# Nanobody variants against an AlpA family phage regulatory protein

The target was an AlpA family phage regulatory protein from Pseudomonadota, possibly a single domain of it. Its binding site spanned several helices, the loops beside them and the C-terminal tail.

Target sequence: MHKSGPDAFLLTIDDVLRMTGYRSRSSIYRLMKRSQIPLPIMVGGGRVRWRSGDIEHWLKSLPTQSYG

Starting binder, a 125-residue nanobody (VHH): QVQLQESGGGLVQAGGSLRLSCTTSGFTSSISGLSWFRQAPGEEREFVGAINVGDGSTWYADSVKGRFTISRDNAKNTFYLQMNSLKTEDTAVYYCAALTGDDDDDEWVTPILYWGQGTQVTVSS

Here is the predicted structure of the unmutated complex.
Amino acid sequence: MHKSGPDAFLLTIDDVLRMTGYRSRSSIYRLMKRSQIPLPIMVGGGRVRWRSGDIEHWLKSLPTQSYG
Amino acid sequence: QVQLQESGGGLVQAGGSLRLSCTTSGFTSSISGLSWFRQAPGEEREFVGAINVGDGSTWYADSVKGRFTISRDNAKNTFYLQMNSLKTEDTAVYYCAALTGDDDDDEWVTPILYWGQGTQVTVSS
């Protein structure tokens, strides 16, 4: 077992881009401004991180195509 | 119209390998990311990993890191989940899910996650 440190559960914006596939940090910032993605937590030094569980839950909770 | 179809599931012995495929079709917007989830009976759907379609980078849940690899074939609109060193706890229905909604041109739309039908993977001891 590895990756059990704080970084294994806290995502950088680049990690979020990897998980979602968005091309740029601007896409994440726009989602935040529109309240369409979980907000990050502040981890000191002006840095933000997302909890991995929050992003995973958000993905599962997104609207699904149901209209064909 | 929009379809994701998983394939490649089946029965495999612990320690073995299996490769799942996810074929995508009918998308009018670009897929930004492709994720794999799995669900064992009576459990919630669990994130397995994802690939960023634009740059090919990947992210994996700790429970599968080092054993599973996500890749794609751009020419065929197909994504793969290579599963190695399988364990009985990997037994589940595996789903692929495609995220759309990236707005390079200010035509932002609400993010939508499209799900496949699922394919059963059973790992016997």
């Amino acid at each position: 077992m590895h990756k059990s440190g704080p970084d294994a559960f806290l995502l950088t914006i680049d990690d979020v881009l990897r998980m979602t596939g968005y091309r740029s940090r601007s896409s994440i910032y726009r989602l935040m401004k529109r309240s369409q993605i979980p907000l990050p937590i502040m981890v000191g030094g002006g840095r933000v991180r997302w909890r991995s569980g929050d992003i995973e839950h958000w993905l599962k909770s997104l609207p699904t195509q149901s209209y064909g | 119209q929009v379809q994701l179809q998983e394939s490649g599931g089946g029965l495999v012995q612990a320690g073995g390998s299996l490769r799942l495929s996810c074929t995508t079709s009918g998308f009018t917007s670009s897929i930004s990311g492709l994720s794999w989830f799995r669900q064992a009976p009576g459990e919630e759907r669990e994130f397995v990993g994802a690939i960023n379609v634009g740059d090919g980078s990947t992210w994996y849940a700790d429970s599968v890191k080092g054993r599973f690899t996500i890749s794609r074939d751009n020419a065929k609109n197909t994504f793969y989940l290579q599963m190695n060193s399988l364990k009985t706890e990997d037994t589940a229905v595996y789903y692929c899910a495609a995220l759309t909604g990236d707005d390079d041109d200010d035509e932002w739309v609400t993010p939508i996650l499209y799900w496949g039908q699922g394919t059963q993977v059973t790992v016997s001891s």

All structures and outcomes here were computed, not measured, and real binding may differ. Residues are numbered sequentially along each chain, without an antibody numbering scheme. Each variant was made from the best design so far, called the template, and compared with it. All replacements were in the binder.

## I112P

The binder was altered by I112P in CDR3, where isoleucine had rested against T64 and Q65 of the target's tail. Its predicted grip was thereby greatly loosened.

No reliable bound arrangement emerged. Proline may have distorted the backbone next to binder L113, which had formed a main-chain hydrogen bond with target P63.

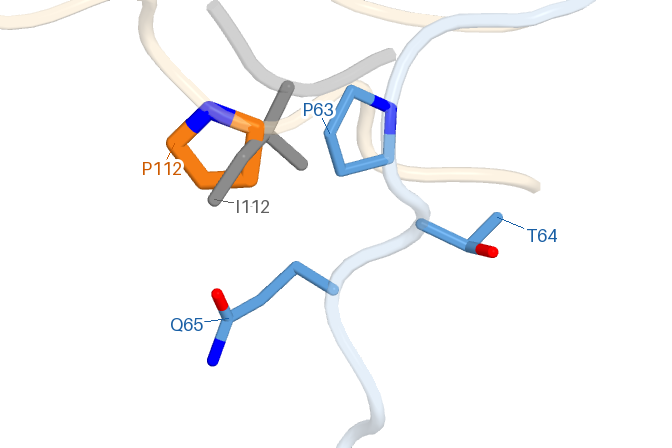
I112P beside target P63, T64 and Q65, with the old side chain in gray, the new one in orange and target residues in blue. In every panel, a dashed line is a polar contact in that particular model; the text goes by what most predictions agree on, which may be fewer bonds.

## G33V

G33V added a branched side chain in CDR1, where glycine had shared a backbone hydrogen bond with target T20. Binding was expected to be weaker than the template's.

The variant could not be placed on the target with confidence. Such a close approach between backbones probably left little room for valine.

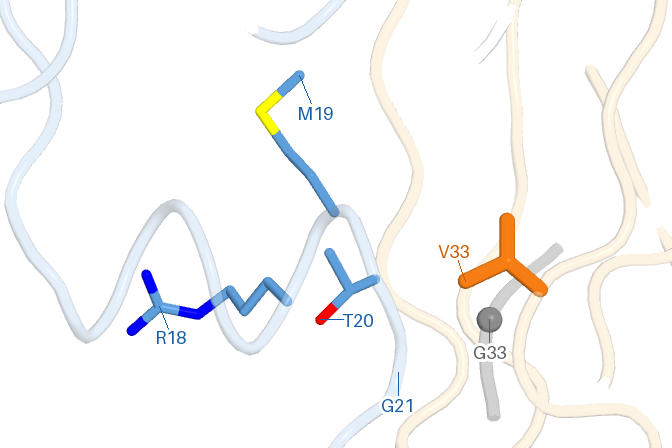
G33V with target R18, M19, T20 and G21.

## Y114L

In CDR3, Y114 had lain against target Q65 and hydrogen-bonded to it. Y114L left modelled binding about as it was and was not adopted.

Leucine kept the contact without the hydrogen bond, and binder W115 reached target K60. The tyrosine hydroxyl apparently contributed little.

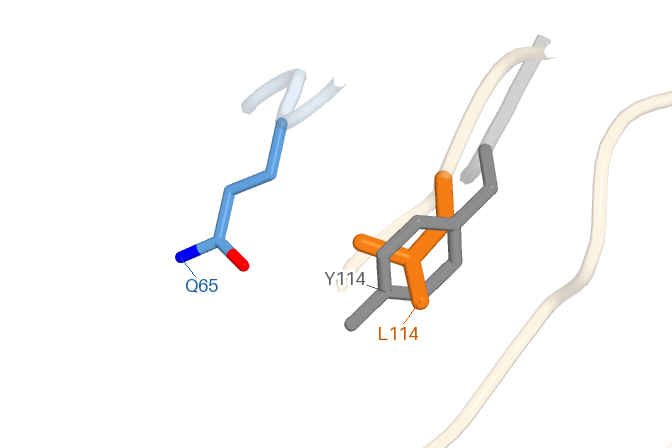
Y114L next to target Q65.

## L99V, W108I and Y114F

This variant combined L99V, W108I and Y114F in CDR3. L99 had touched target T20 and Y22, W108 had covered target Y22, L31 and R34, and Y114 had met target Q65. As a result of these replacements, much predicted affinity was lost.

There was no dependable complex to inspect. The smaller side chains at 99 and 108 may have left target Y22 poorly covered, but no single replacement could be blamed.

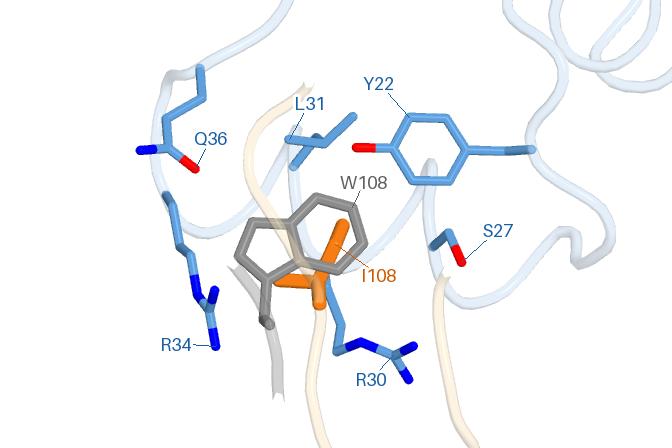
W108I among target Y22, S27, R30, L31, R34 and Q36.

## W108M

W108M put a flexible chain in place of the ring that had covered target Y22, L31 and R34. Against the template, it was predicted to give an essentially unchanged binder, and tryptophan stayed.

Methionine found no lasting contact, while binder W115 met target K60 and binder Q117 hydrogen-bonded to the backbone of target G68. Either the ring was dispensable or these gains offset its loss.

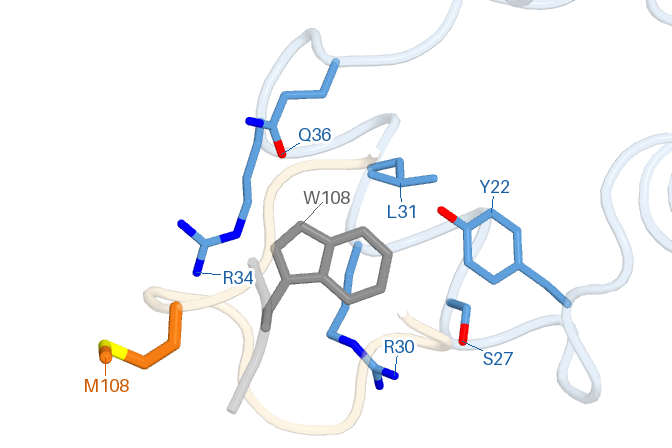
W108M with target residues including Y22, L31 and R34.

## S32K, W59Y and I112K

The binder was altered by S32K in CDR1, W59Y in CDR2 and I112K in CDR3. S32 had hydrogen-bonded to the backbone of target T20 and touched G21. W59 had lain on target L11, D15 and M19, and I112 on target T64 and Q65. The predicted grip tightened, and this variant became the template.

K32 kept only the contact with target G21, Y59 added target R18 to its predecessor's partners, and K112 merely grazed target P63 and Q65. Binder W108 and W115 picked up target Q36 and K60, respectively. Tyrosine may have suited a patch that mixed hydrophobic and charged residues, but the gain could not be divided among the replacements.

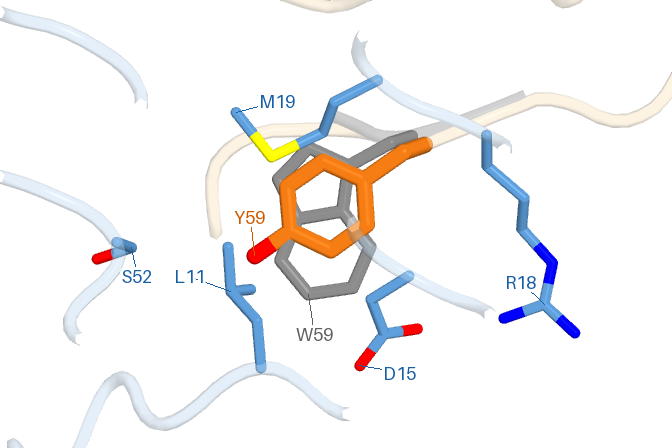
W59Y with target L11, D15, R18, M19 and S52.

## D103W

D103W placed a large aromatic residue in CDR3, where aspartate had made a backbone hydrogen bond to target R30. Binding was expected to be on par with the template's, so aspartate remained.

Tryptophan leaned against target R30 instead, plausibly trading the hydrogen bond for packing of similar worth.

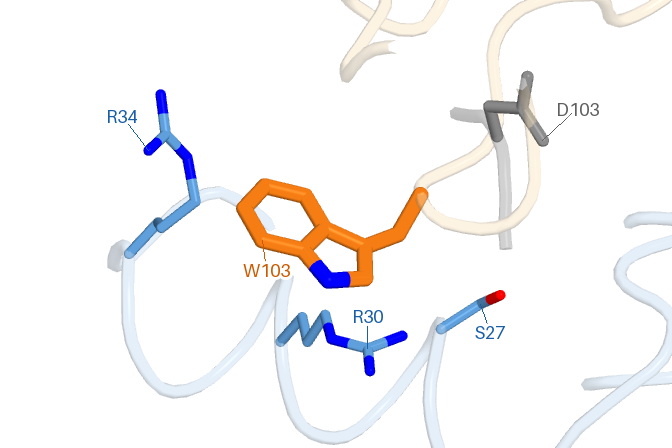
D103W near target S27, R30 and R34.

## Y114L alongside K32, Y59 and K112

Y114L was tried again on the current template, where the tyrosine rested on target Q65 without a hydrogen bond. Here it strengthened computed binding and was carried forward.

Leucine touched both Q65 and Y67 of the target. Binder N52 also gained contact with target R18, and binder D103 with target Y22. With no hydrogen bond left to forfeit, leucine may simply have fitted the tail better, which suggested that its value depended on the surrounding residues.

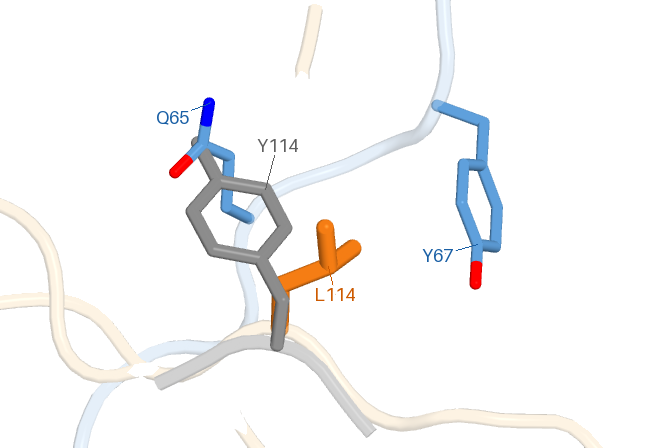
Y114L beside target Q65 and Y67.

## T110P

T110P removed a CDR3 threonine that had hydrogen-bonded to target Q36. As a result, predicted affinity was gained, and the replacement joined the template.

Proline only brushed target Q36, but its binder neighbour P111 now settled against that residue. Consecutive prolines restrict a backbone and may have held the loop in a shape suited to binding.

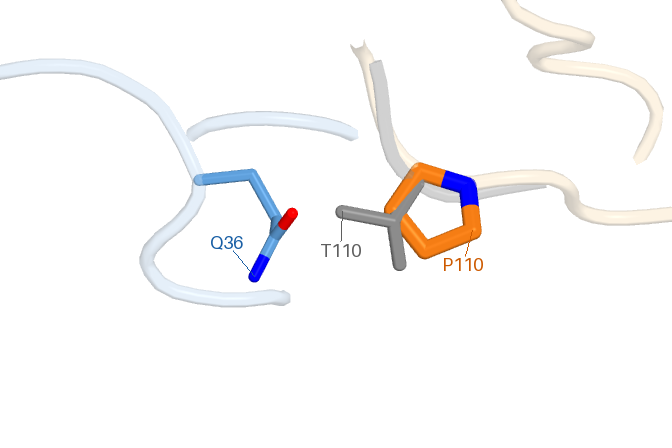
T110P next to target Q36.

## N52T, W108N and L113F

N52T in CDR2 came with W108N and L113F in CDR3. N52 had hydrogen-bonded to the target backbone at L17 and Y22 and touched G21. W108 had covered target L31, R34 and Q36, while L113 had lain on target L62 and paired its backbone with that of P63. Against the template, the variant was predicted to be a far poorer binder.

Its position on the target was uncertain. Lost hydrogen bonds, reduced hydrophobic cover or crowding by phenylalanine could each have contributed.

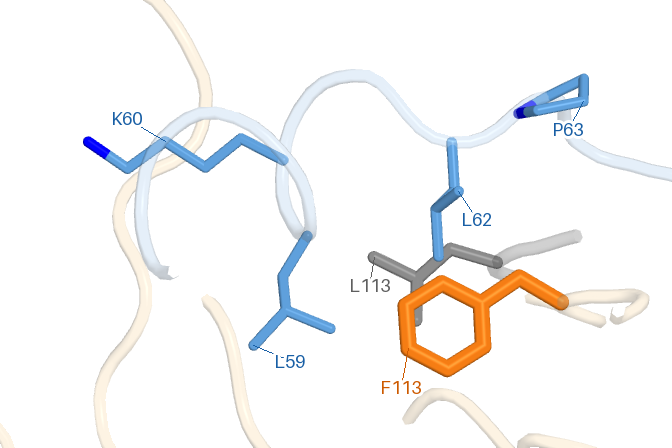
L113F with target L59, K60, L62 and P63.

## G33T

The binder was altered by G33T, at a glycine that in this template only lightly contacted target T20 and G21. Its modelled grip was thereby sharply loosened.

Threonine pressed against target T20. Binder N52 lost its contact with target G21 and its hydrogen bond to the Y22 backbone, gaining one to the R18 backbone, and binder A50 left target M19. New contacts from binder F37 to target L59 and from binder W108 to target R30 did not compensate. As with valine, the likely problem was added bulk, which here seemed to displace CDR2.

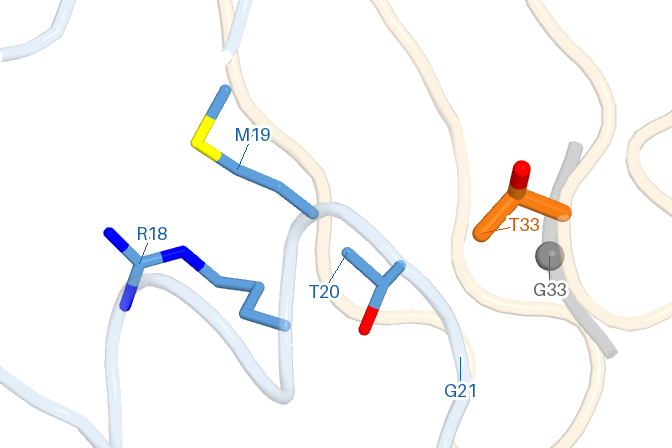
G33T beside the target stretch from R18 to G21.

## D103N

D103N removed the charge from an aspartate that by now touched target Y22 and S27, hydrogen-bonded to S27, and held R30 through both a salt bridge and a backbone hydrogen bond. Binding was expected to be weaker than the template's.

Asparagine kept only the backbone bond. Binder D104 took up a hydrogen bond to target S27, but binder P111 lost target Q36 and W58, and binder K112 lost target P63. The charge probably helped anchor CDR3. Tryptophan had been tolerated here earlier, but in a template that lacked this salt bridge.

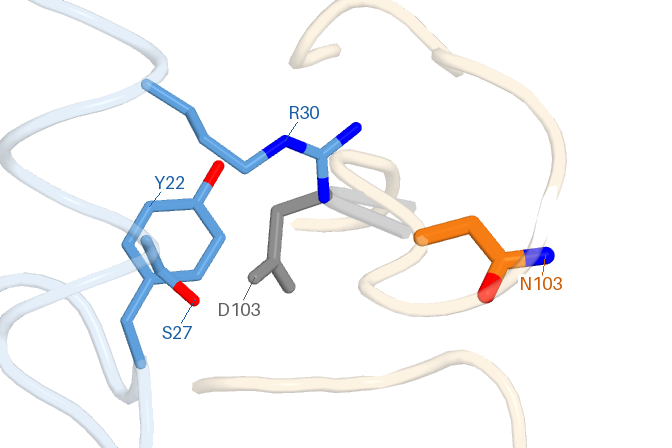
D103N with target Y22, S27 and R30.

## K32Q

In CDR1, K32 had lain along target G21 and Y22. Replacing it with neutral glutamine, K32Q, weakened predicted binding.

Glutamine touched the same residues, so the contacts did not explain the decline. Lysine's charge or longer aliphatic stem may have mattered.

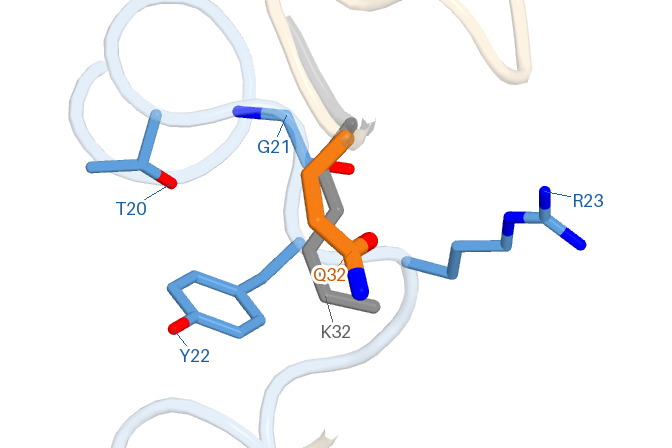
K32Q near target T20, G21, Y22 and R23.

## N52Y

N52Y put an aromatic ring where asparagine had touched target G21 and hydrogen-bonded to the target backbone at L17 and Y22. As a result, computed affinity fell steeply.

No trustworthy binding geometry was found. A small amide can both donate and accept hydrogen bonds close to a backbone, and tyrosine was probably too large to do so in the same space.

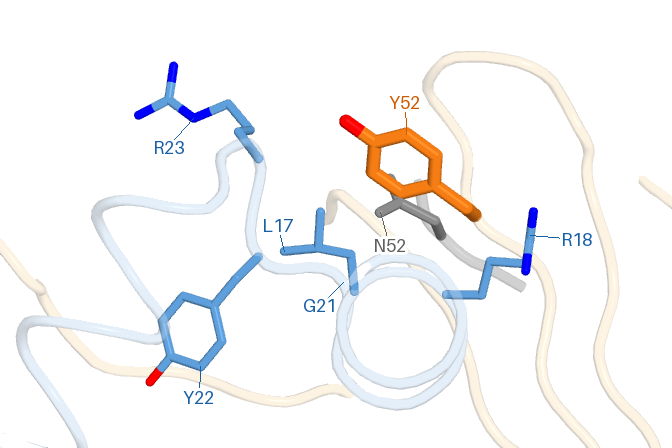
N52Y among target L17, R18, G21, Y22 and R23.

## L99W, D105Y and L113I

L99W, D105Y and L113I all lay in CDR3. L99 had touched target T20 and Y22, D105 had formed a salt bridge with target R34, and L113 had engaged target L62 and the P63 backbone. Against the template, the combination was predicted to make a much poorer binder.

W99 kept leucine's partners, reached target L59 and L62, and hydrogen-bonded to the T20 backbone. I113 added a backbone bond to target Q65. However, Y105 gave up the salt bridge and only skimmed target R30, while binder K32, F47 and P111 lost target Y22, L59 and Q36, respectively. The missing charge pair or wedging by tryptophan may have outweighed the new contacts, though neither was tested alone.

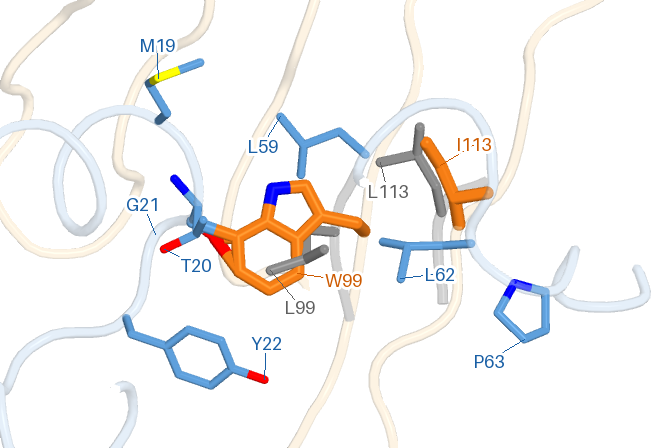
L99W and L113I with target residues including T20, Y22, L59, L62 and P63.

## K32T

The binder was altered by K32T, which put a short, branched residue where lysine had met target G21 and Y22. Its predicted grip became far looser.

Threonine kept both contacts and added a hydrogen bond to the backbone of target T20, while binder P111 lost target Q36. These changes hardly accounted for so large a drop, but together with K32Q the result suggested a preference for a long, positively charged side chain.

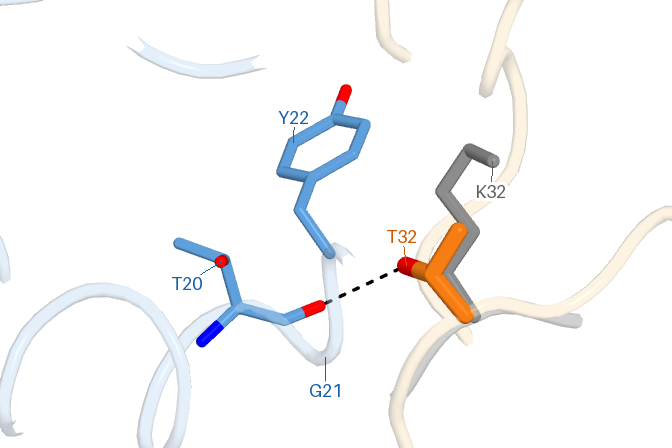
K32T beside target T20, G21 and Y22.

## S32K, W59Y, T110P, I112K and Y114L together

The best design overall carried these five replacements. It was predicted to bind far better than the starting nanobody, and its interface was modelled with confidence.

Sequence of this design: QVQLQESGGGLVQAGGSLRLSCTTSGFTSSIKGLSWFRQAPGEEREFVGAINVGDGSTYYADSVKGRFTISRDNAKNTFYLQMNSLKTEDTAVYYCAALTGDDDDDEWVPPKLLWGQGTQVTVSS

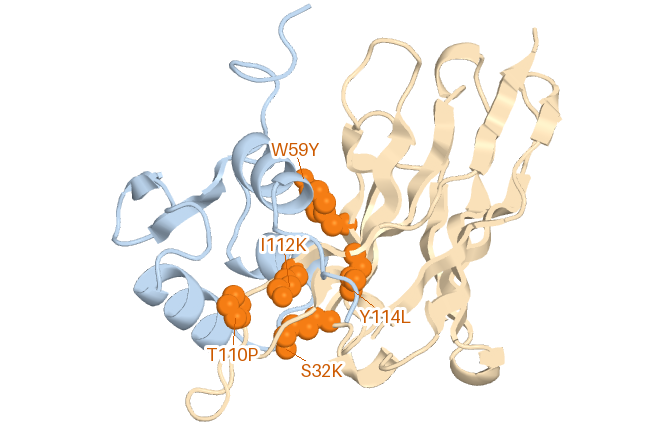
The whole complex, with the target in pale blue, the binder in pale orange and the side chains of S32K, W59Y, T110P, I112K and Y114L as orange spheres.

## What the predictions favored

Around target L17 to Y22, the predictions favored a close fit, with glycine at binder position 33, asparagine at 52 to bond with the target backbone, and lysine at 32. Binder F47, A50 and Y59 surrounded target M19, and binder L99 lay on target T20 and Y22.

Opposite target R30 and R34, the preferred design placed aspartates at binder positions 103 and 105, although only 103 was tested alone. Proline was favored at 110, next to the binder's P111 and near W108, both of which covered target L31. Methionine was tolerated at 108 in the starting design. Along the target's tail, binder L113 supplied hydrophobic contact and backbone pairing, flanked by lysine at 112 and, in that setting, leucine at 114.

The predictions argued against branched side chains at binder position 33, a bulky ring at 52, proline at 112, shorter neutral residues at 32, and removing the charge at 103 once it had paired with target R30.